# Editing a nanobody against a globin domain

A tyrosine stands on a helix of the target, offering a binder both an aromatic face and a hydroxyl group. The target is a globin domain-containing protein from Rhodobacterales, and the site is largely helical, mixing nonpolar side chains with lysines and an arginine. All structures and binding effects described here are computed, and none has been measured.

Target sequence: MTPDEIKALQMNFARIYPVKHSVAKSFYDKLFELAPGVRALFPDDMREQREKLADTLAFIVKNLDQPDKMELAVSSMARRHAGYGALPSHLPVVGEALIFALEDQSAGQMTPLEHDAWLKAYGRISDMMVDQLPKEG

Starting nanobody sequence: QVQLAETGGGLVQPGGARTLSCAASESISNILFMGWYRQAPGKPRELVAEINNPGGTRYGDSLKGRFTISRDNAANTVNLQMNNLAPEDTALYYCNAFILREDDAGDYWGQGTQVTVSS

A model of the two together, with the target as the first chain:
Amino acid sequence: MTPDEIKALQMNFARIYPVKHSVAKSFYDKLFELAPGVRALFPDDMREQREKLADTLAFIVKNLDQPDKMELAVSSMARRHAGYGALPSHLPVVGEALIFALEDQSAGQMTPLEHDAWLKAYGRISDMMVDQLPKEG
Amino acid sequence: QVQLAETGGGLVQPGGARTLSCAASESISNILFMGWYRQAPGKPRELVAEINNPGGTRYGDSLKGRFTISRDNAANTVNLQMNNLAPEDTALYYCNAFILREDDAGDYWGQGTQVTVSS
Repeated sequence: MTPDEIKALQMNFARIYPVKHSVAKSFYDKLFELAPGVRALFPDDMREQREKLADTLAFIVKNLDQPDKMELAVSSMARRHAGYGALPSHLPVVGEALIFALEDQSAGQMTPLEHDAWLKAYGRISDMMVDQLPKEG
Repeated sequence: QVQLAETGGGLVQPGGARTLSCAASESISNILFMGWYRQAPGKPRELVAEINNPGGTRYGDSLKGRFTISRDNAANTVNLQMNNLAPEDTALYYCNAFILREDDAGDYWGQGTQVTVSS
């Protein structure tokens, strides 16, 4: 990612940070719309899951310029999620739900540069995760 | 930085039971994953049990369902119930926490508590 892309992503996140709980809700609502089959991996009460997602986004945004630190944390997280049923085929739909939620909560203020920066950031995270997840037959 | 304190180790007879407890210096509701690992002399550290924030659990393959992990939010502890203990369960048992927050990310470990199953 270029410095301009990192800055754009951080500027978008600064605007949505006060509503990050709403971003997390929008994400899960969209994820379960796009992929109803993954709903069974989650509890009925999503409040804690929404808080954890918001914390994860904040970590990613803060550490975009620290790839070794990000890779260590993301790989450890992915390895654990594999133990709870996460699969590589889930990653594209998670990305789609994430981009939707960020746009949904940006009040029409997300620029094309900000949008593309989030896609690149998610692509990097997805690449780090795929090696820790089980193969699908 | 979270600090973890294990209790409940000691000497136990074969076939016995024991509960390990891990107290955390911050609310366990703010921790993504907590769990127990063990290391016997000359062996690598291995997963015993893990509990995630929603309450999902996973176990090491070698344990064959004899061990149960649970969370006690009121006591702020994560507990490991070990049943039908055998000499091969002799190890140093470590509490682990995995945190991923804006300012705090990584694995944290306790000092370990020794469980010795007499032959």

Numbering runs sequentially along each chain and follows no antibody scheme. Every edit is made in the nanobody, whose binding loops are CDR1, CDR2 and CDR3. Each design is compared with the incumbent, the best sequence so far.

## Phenylalanine 98 to glycine, aspartate 103 to glutamate, alanine 105 to phenylalanine

In CDR3, Phe98 lies against target Ala73, Ser76, Met77 and Arg80, Asp103 forms a salt bridge with target Lys62, and Ala105 touches target Phe59. Checked in silico, the three edits look like a major downgrade. No reliable binding arrangement emerges. Glycine may leave a cavity and the new phenylalanine may crowd its neighbours, but the edits cannot be judged separately.

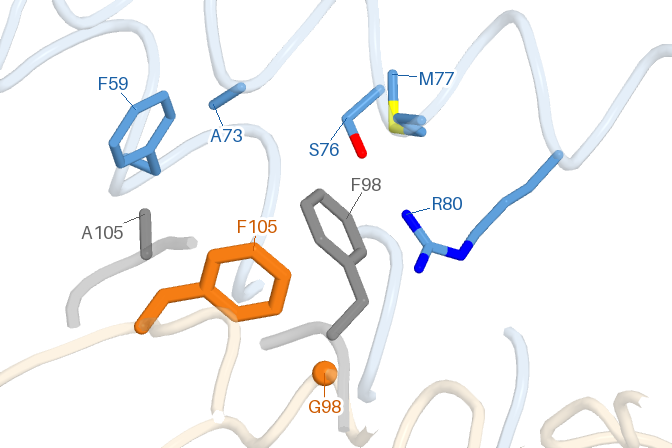
Phenylalanine 98 to glycine and alanine 105 to phenylalanine are overlaid on the incumbent's pose, with old side chains gray, new ones orange, and target Phe59, Ala73, Ser76, Met77 and Arg80 blue. The close-ups each come from a single predicted structure, whose polar contacts are dashed; the text goes by what most predictions agree on, which may be fewer bonds.

## Isoleucine 99 to asparagine

Ile99, in CDR3, has no steady contact with the target. In the asparagine variant, the predicted hold is weaker. The complex cannot be placed with confidence, and lost contacts offer no explanation.

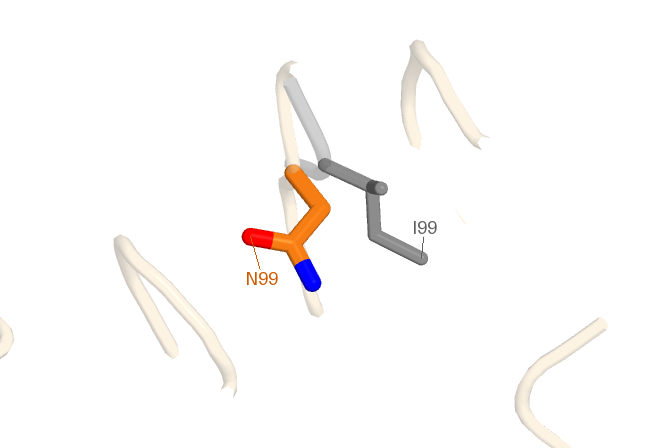
Isoleucine 99 to asparagine is shown, with no target residue near enough to draw.

## Phenylalanine 33 to tryptophan

Phe33, in CDR1, nestles against target Arg80, His81 and Tyr84. The sequence containing tryptophan is predicted to bind far more loosely. Its position on the target is uncertain, and the likely reason is that the double ring is too large for this space.

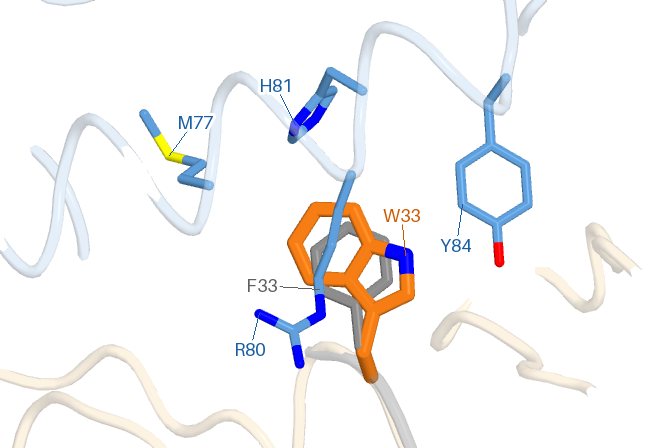
Phenylalanine 33 to tryptophan is overlaid on the incumbent's pose beside target Met77, Arg80, His81 and Tyr84.

## Leucine 32 to phenylalanine, arginine 58 to serine

Leu32, in CDR1, touches target Lys52. Arg58, in CDR2, covers target Gly83 and Tyr84, although its charge sits near that of target Arg80. Grafting both edits onto the incumbent greatly loosens its modelled grip. No dependable pose results. Serine removes a possible repulsion but also most of the side chain's packing surface; either that loss or the added bulk at position 32 could be responsible.

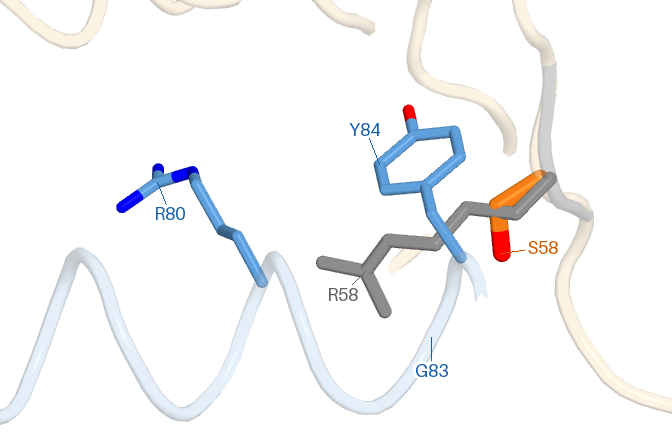
Arginine 58 to serine is overlaid on the incumbent's pose near target Arg80, Gly83 and Tyr84.

## Serine 29 to asparagine, glycine 56 to arginine

Ser29, in CDR1, makes a backbone hydrogen bond to target Lys52, while Gly56, in CDR2, only grazes target Tyr84. The outcome is a predicted gain in binding, and this design becomes the incumbent. Asn29 keeps the backbone bond. Arg56 lies against target Tyr84 and hydrogen-bonds to its backbone, making the arginine's reach the likelier cause, though it is not tested alone.

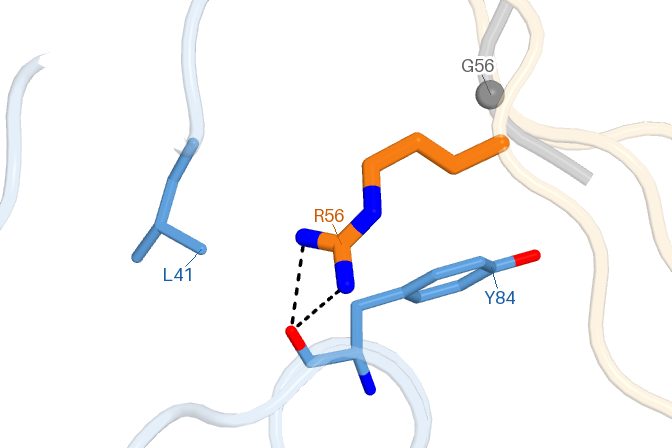
Glycine 56 to arginine is shown with target Leu41 and Tyr84.

## Asparagine 30 to serine, leucine 32 to asparagine, leucine 100 to isoleucine

In CDR1, Asn30 has no lasting contact and Leu32 touches target Lys52. In CDR3, Leu100 rests on target Thr56, Phe59 and Met77. By computation, this set looks like an upgrade, and all three edits are carried forward.

Ser30 gains a backbone hydrogen bond to target Lys52, while Asn32 and Ile100 retain their predecessors' partners. Elsewhere, binder Arg56 bonds to the backbone of target Leu41, and binder Glu102 pairs with target Lys20 while approaching the like charge of target Asp55. Binder Asn53 loses its packing against target Lys52. Such scattered changes suggest a small reseating of the loops, with no single edit identifiable as the cause.

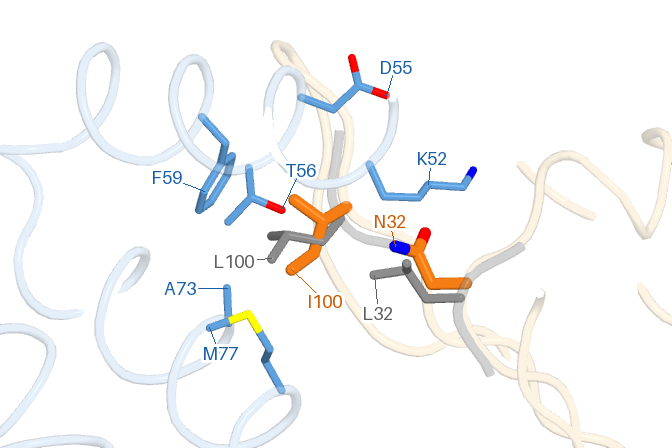
Leucine 100 to isoleucine and leucine 32 to asparagine are shown with target Lys52, Thr56, Phe59 and Met77.

## Glutamate 102 to tyrosine

Glu102, in CDR3, forms salt bridges with target Lys20 and Lys62, hydrogen-bonds to target Tyr17 and touches target Ala58, with target Asp55 nearby. With tyrosine here, the computed hold is weaker. Tyr102 merely leans on target Lys62, and binder Asp103 also loses its salt bridge to that lysine. Pairing with the lysines evidently matters more than escaping the aspartate's repulsion.

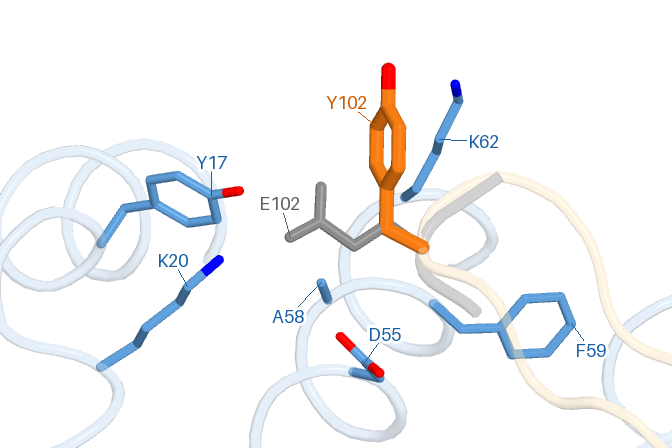
Glutamate 102 to tyrosine is shown with target Tyr17, Lys20, Asp55, Ala58 and Lys62.

## Isoleucine 51 to valine

Ile51, in CDR2, makes only glancing contact with target Tyr84. The valine sequence is expected to bind about as tightly, so the incumbent stays. Val51 is equally peripheral, which probably explains why losing one carbon matters so little.

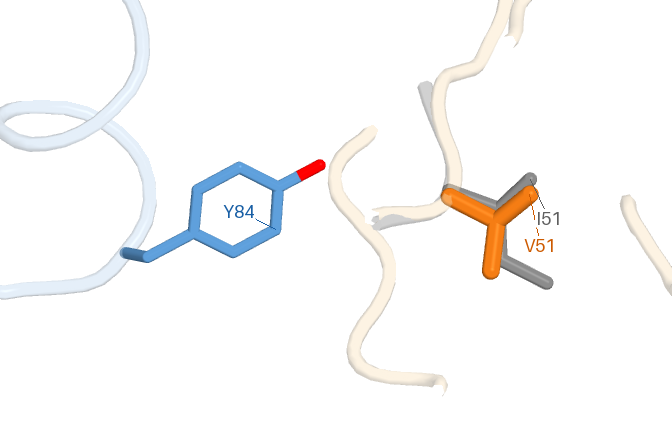
Isoleucine 51 to valine is shown with target Tyr84.

## Glutamate 50 to tyrosine, asparagine 53 to histidine

In CDR2, Glu50 forms a salt bridge with target Arg80 and a hydrogen bond with target Tyr84. Asn53 brushes target Glu48, Gln49 and Lys52. Introducing both edits sharply loosens the predicted grip. The calculation finds no trustworthy pose. Replacing a well-paired carboxylate with a large neutral ring is a plausible cause, although the histidine may contribute.

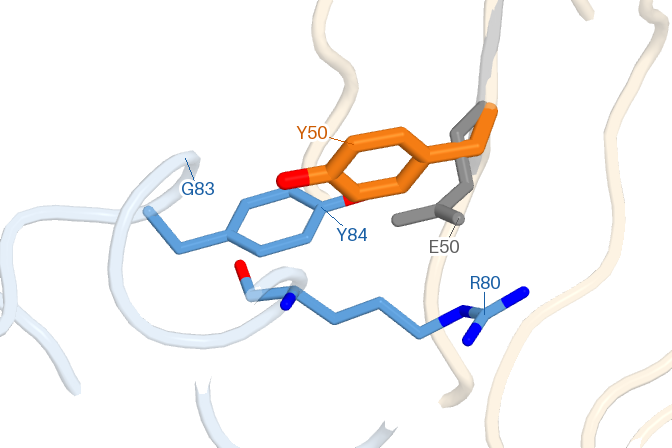
Glutamate 50 to tyrosine is overlaid on the incumbent's pose near target Arg80, Gly83 and Tyr84.

## Isoleucine 100 to arginine

Ile100, in CDR3, sits on target Thr56, Phe59 and Met77. The result of this edit is a large loss of predicted binding. The nanobody has no well-defined placement. This mostly nonpolar patch accepts leucine and isoleucine, and probably cannot accommodate a long, charged side chain.

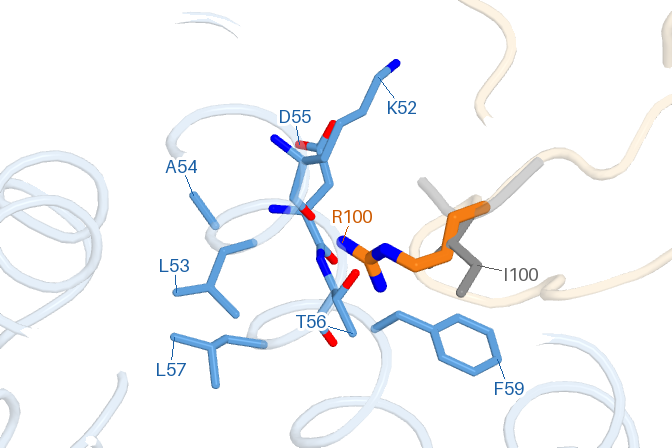
Isoleucine 100 to arginine is overlaid on the incumbent's pose near target Lys52, Asp55, Thr56 and Phe59.

## Isoleucine 31 to valine, phenylalanine 33 to valine

In CDR1, Ile31 skims target Lys52, and Phe33 contacts target Arg80, His81 and Tyr84. In silico, the pair looks like a severe downgrade. Val31 remains marginal, while Val33 reaches only target Arg80. Binder Glu102 also loses its salt bridge with target Lys62. The missing ring is the likelier cause; together with the tryptophan result, this suggests a space sized for phenylalanine.

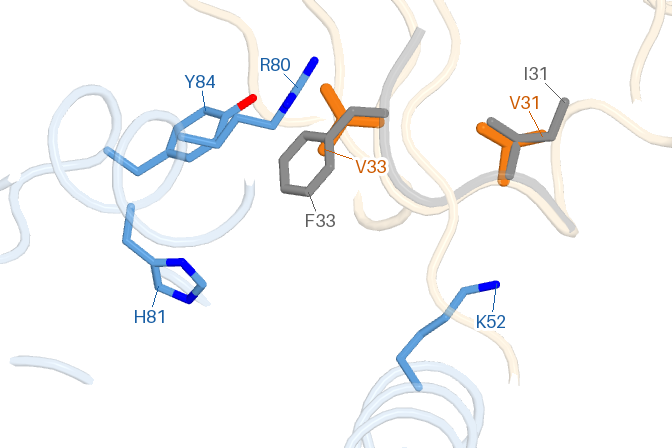
Phenylalanine 33 to valine and isoleucine 31 to valine are shown with target Lys52, Arg80, His81 and Tyr84.

## Isoleucine 99 to asparagine

Ile99 of CDR3 still lacks a steady target contact in the present incumbent. In this asparagine variant, the predicted hold is stronger, and it becomes the incumbent.

Asn99 hydrogen-bonds to target Lys52, as binder Asn32 now does. Binder Asn53 gains a hydrogen bond to target Gln49, and binder Glu50 a backbone bond with target Tyr84. Binder Arg56 gives up its bond to target Leu41, and binder Glu102 moves clear of target Asp55. The same edit scored against the starting sequence was unfavorable, so its value appears to depend on the intervening edits, perhaps because they let polar groups gather around the lysine.

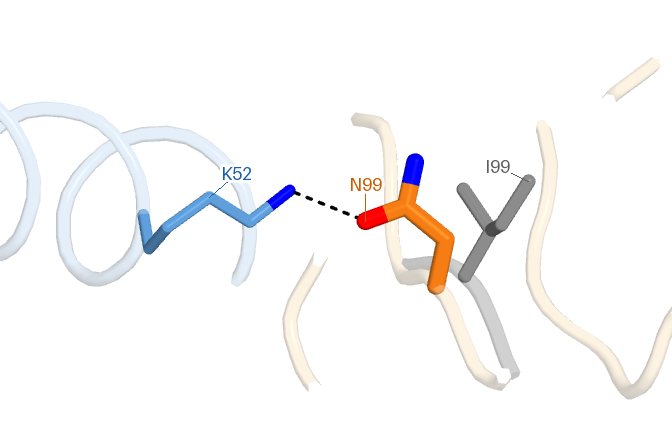
Isoleucine 99 to asparagine is shown with target Lys52.

## Asparagine 52 to aspartate, arginine 56 to tyrosine

In CDR2, Asn52 touches target Tyr84. Arg56 lies along target Leu41 and Tyr84 and hydrogen-bonds to the tyrosine's backbone. The sequence with both edits is modelled as binding much more loosely. No convincing arrangement is found. Tyrosine may fail to reproduce the arginine's bond, or aspartate may place an unpaired charge against the target's ring.

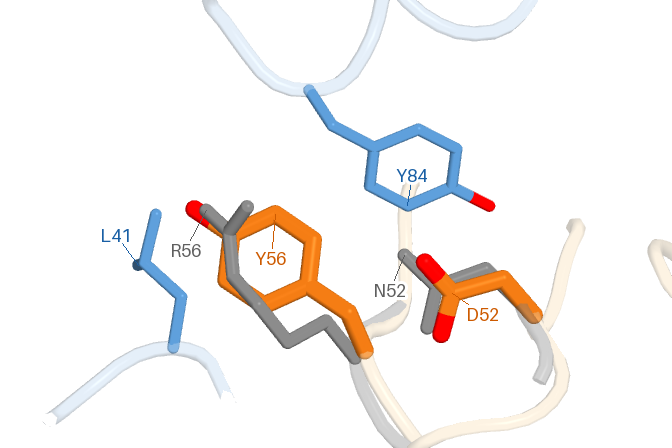
Arginine 56 to tyrosine and asparagine 52 to aspartate are overlaid on the incumbent's pose near target Leu41 and Tyr84.

## Isoleucine 28 to valine, methionine 34 to isoleucine

Neither Ile28 nor Met34, both in CDR1, contacts the target consistently. Adding these edits to the incumbent improves its predicted grip, and both are kept. The new side chains also stay off the target. Binder Asn53 regains packing against target Lys52, while binder Glu50 loses packing against target Arg80. These contacts do not explain the gain; altered support for the loop is one possibility.

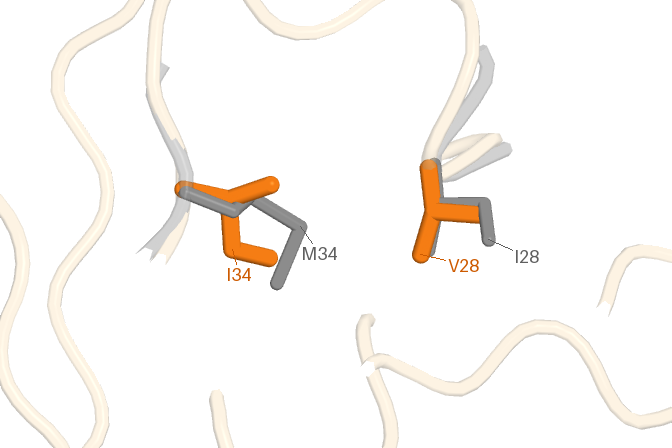
Isoleucine 28 to valine and methionine 34 to isoleucine are shown, with no target residue near enough to draw.

## Serine 30 to glycine, asparagine 32 to arginine, asparagine 53 to leucine

In CDR1, Ser30 bonds to target Lys52 through the backbone, and Asn32 both touches and hydrogen-bonds to that lysine. In CDR2, Asn53 hydrogen-bonds to target Gln49 and touches target Lys52. The outcome is a computed loss of binding, so the incumbent stands.

Gly30 keeps the backbone bond, and Arg32 bonds to target Thr56 and the backbone of target Lys52. Leu53 rests on target Glu48 and Lys52 but loses the bonds to target Gln49. Binder Pro54 trades target Phe42 and Gln49 for Pro43. The lost hydrogen bonds, or a positive charge added beside the lysine, may outweigh the new contacts.

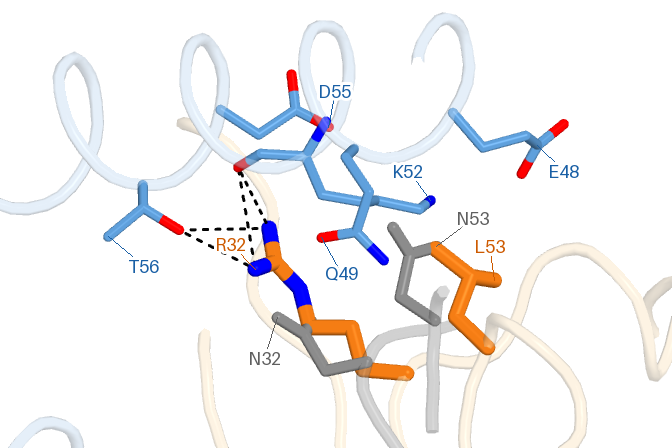
Asparagine 53 to leucine and asparagine 32 to arginine are shown with target Glu48, Gln49, Lys52 and Thr56.

## What the predictions favor

The best design overall carries Val28, Asn29, Ser30, Asn32, Ile34, Arg56, Asn99 and Ile100. It is predicted to bind far better than the starting nanobody, with a confidently modelled interface.

Final nanobody sequence: QVQLAETGGGLVQPGGARTLSCAASESVNSINFIGWYRQAPGKPRELVAEINNPGRTRYGDSLKGRFTISRDNAANTVNLQMNNLAPEDTALYYCNAFNIREDDAGDYWGQGTQVTVSS

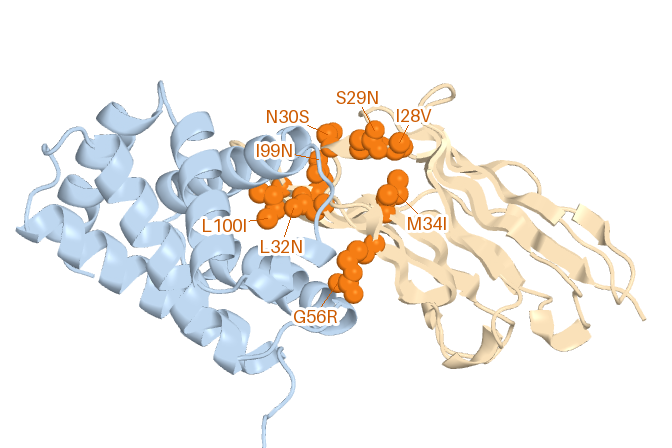
The final complex is shown with the target pale blue, the binder pale orange, and side chains that differ from the start as orange spheres.

Around target Tyr84 and Arg80, the predictions favor phenylalanine at binder position 33, glutamate at 50 for hydrogen bonding, and long arginines at 56 and 58. Binder Phe98 covers the adjoining helix surface, while binder Asn96 and Asp107 give target Arg80 polar partners. The evidence for positions 50, 56, 58 and 98 comes from combined edits and is less certain.

Target Thr56 and Phe59 suit a branched aliphatic side chain at binder position 100, and target Lys20 and Lys62 suit the acidic pair at binder positions 102 and 103. Target Lys52 and Gln49 appear to prefer small neutral hydrogen-bonding partners, such as asparagines at binder positions 32, 53 and 99, although the benefit at 99 depends on the surrounding sequence.

The predictions argue against enlarging or shrinking the binder's ring at 33, placing arginine at 100, or giving up the negative charge at 102.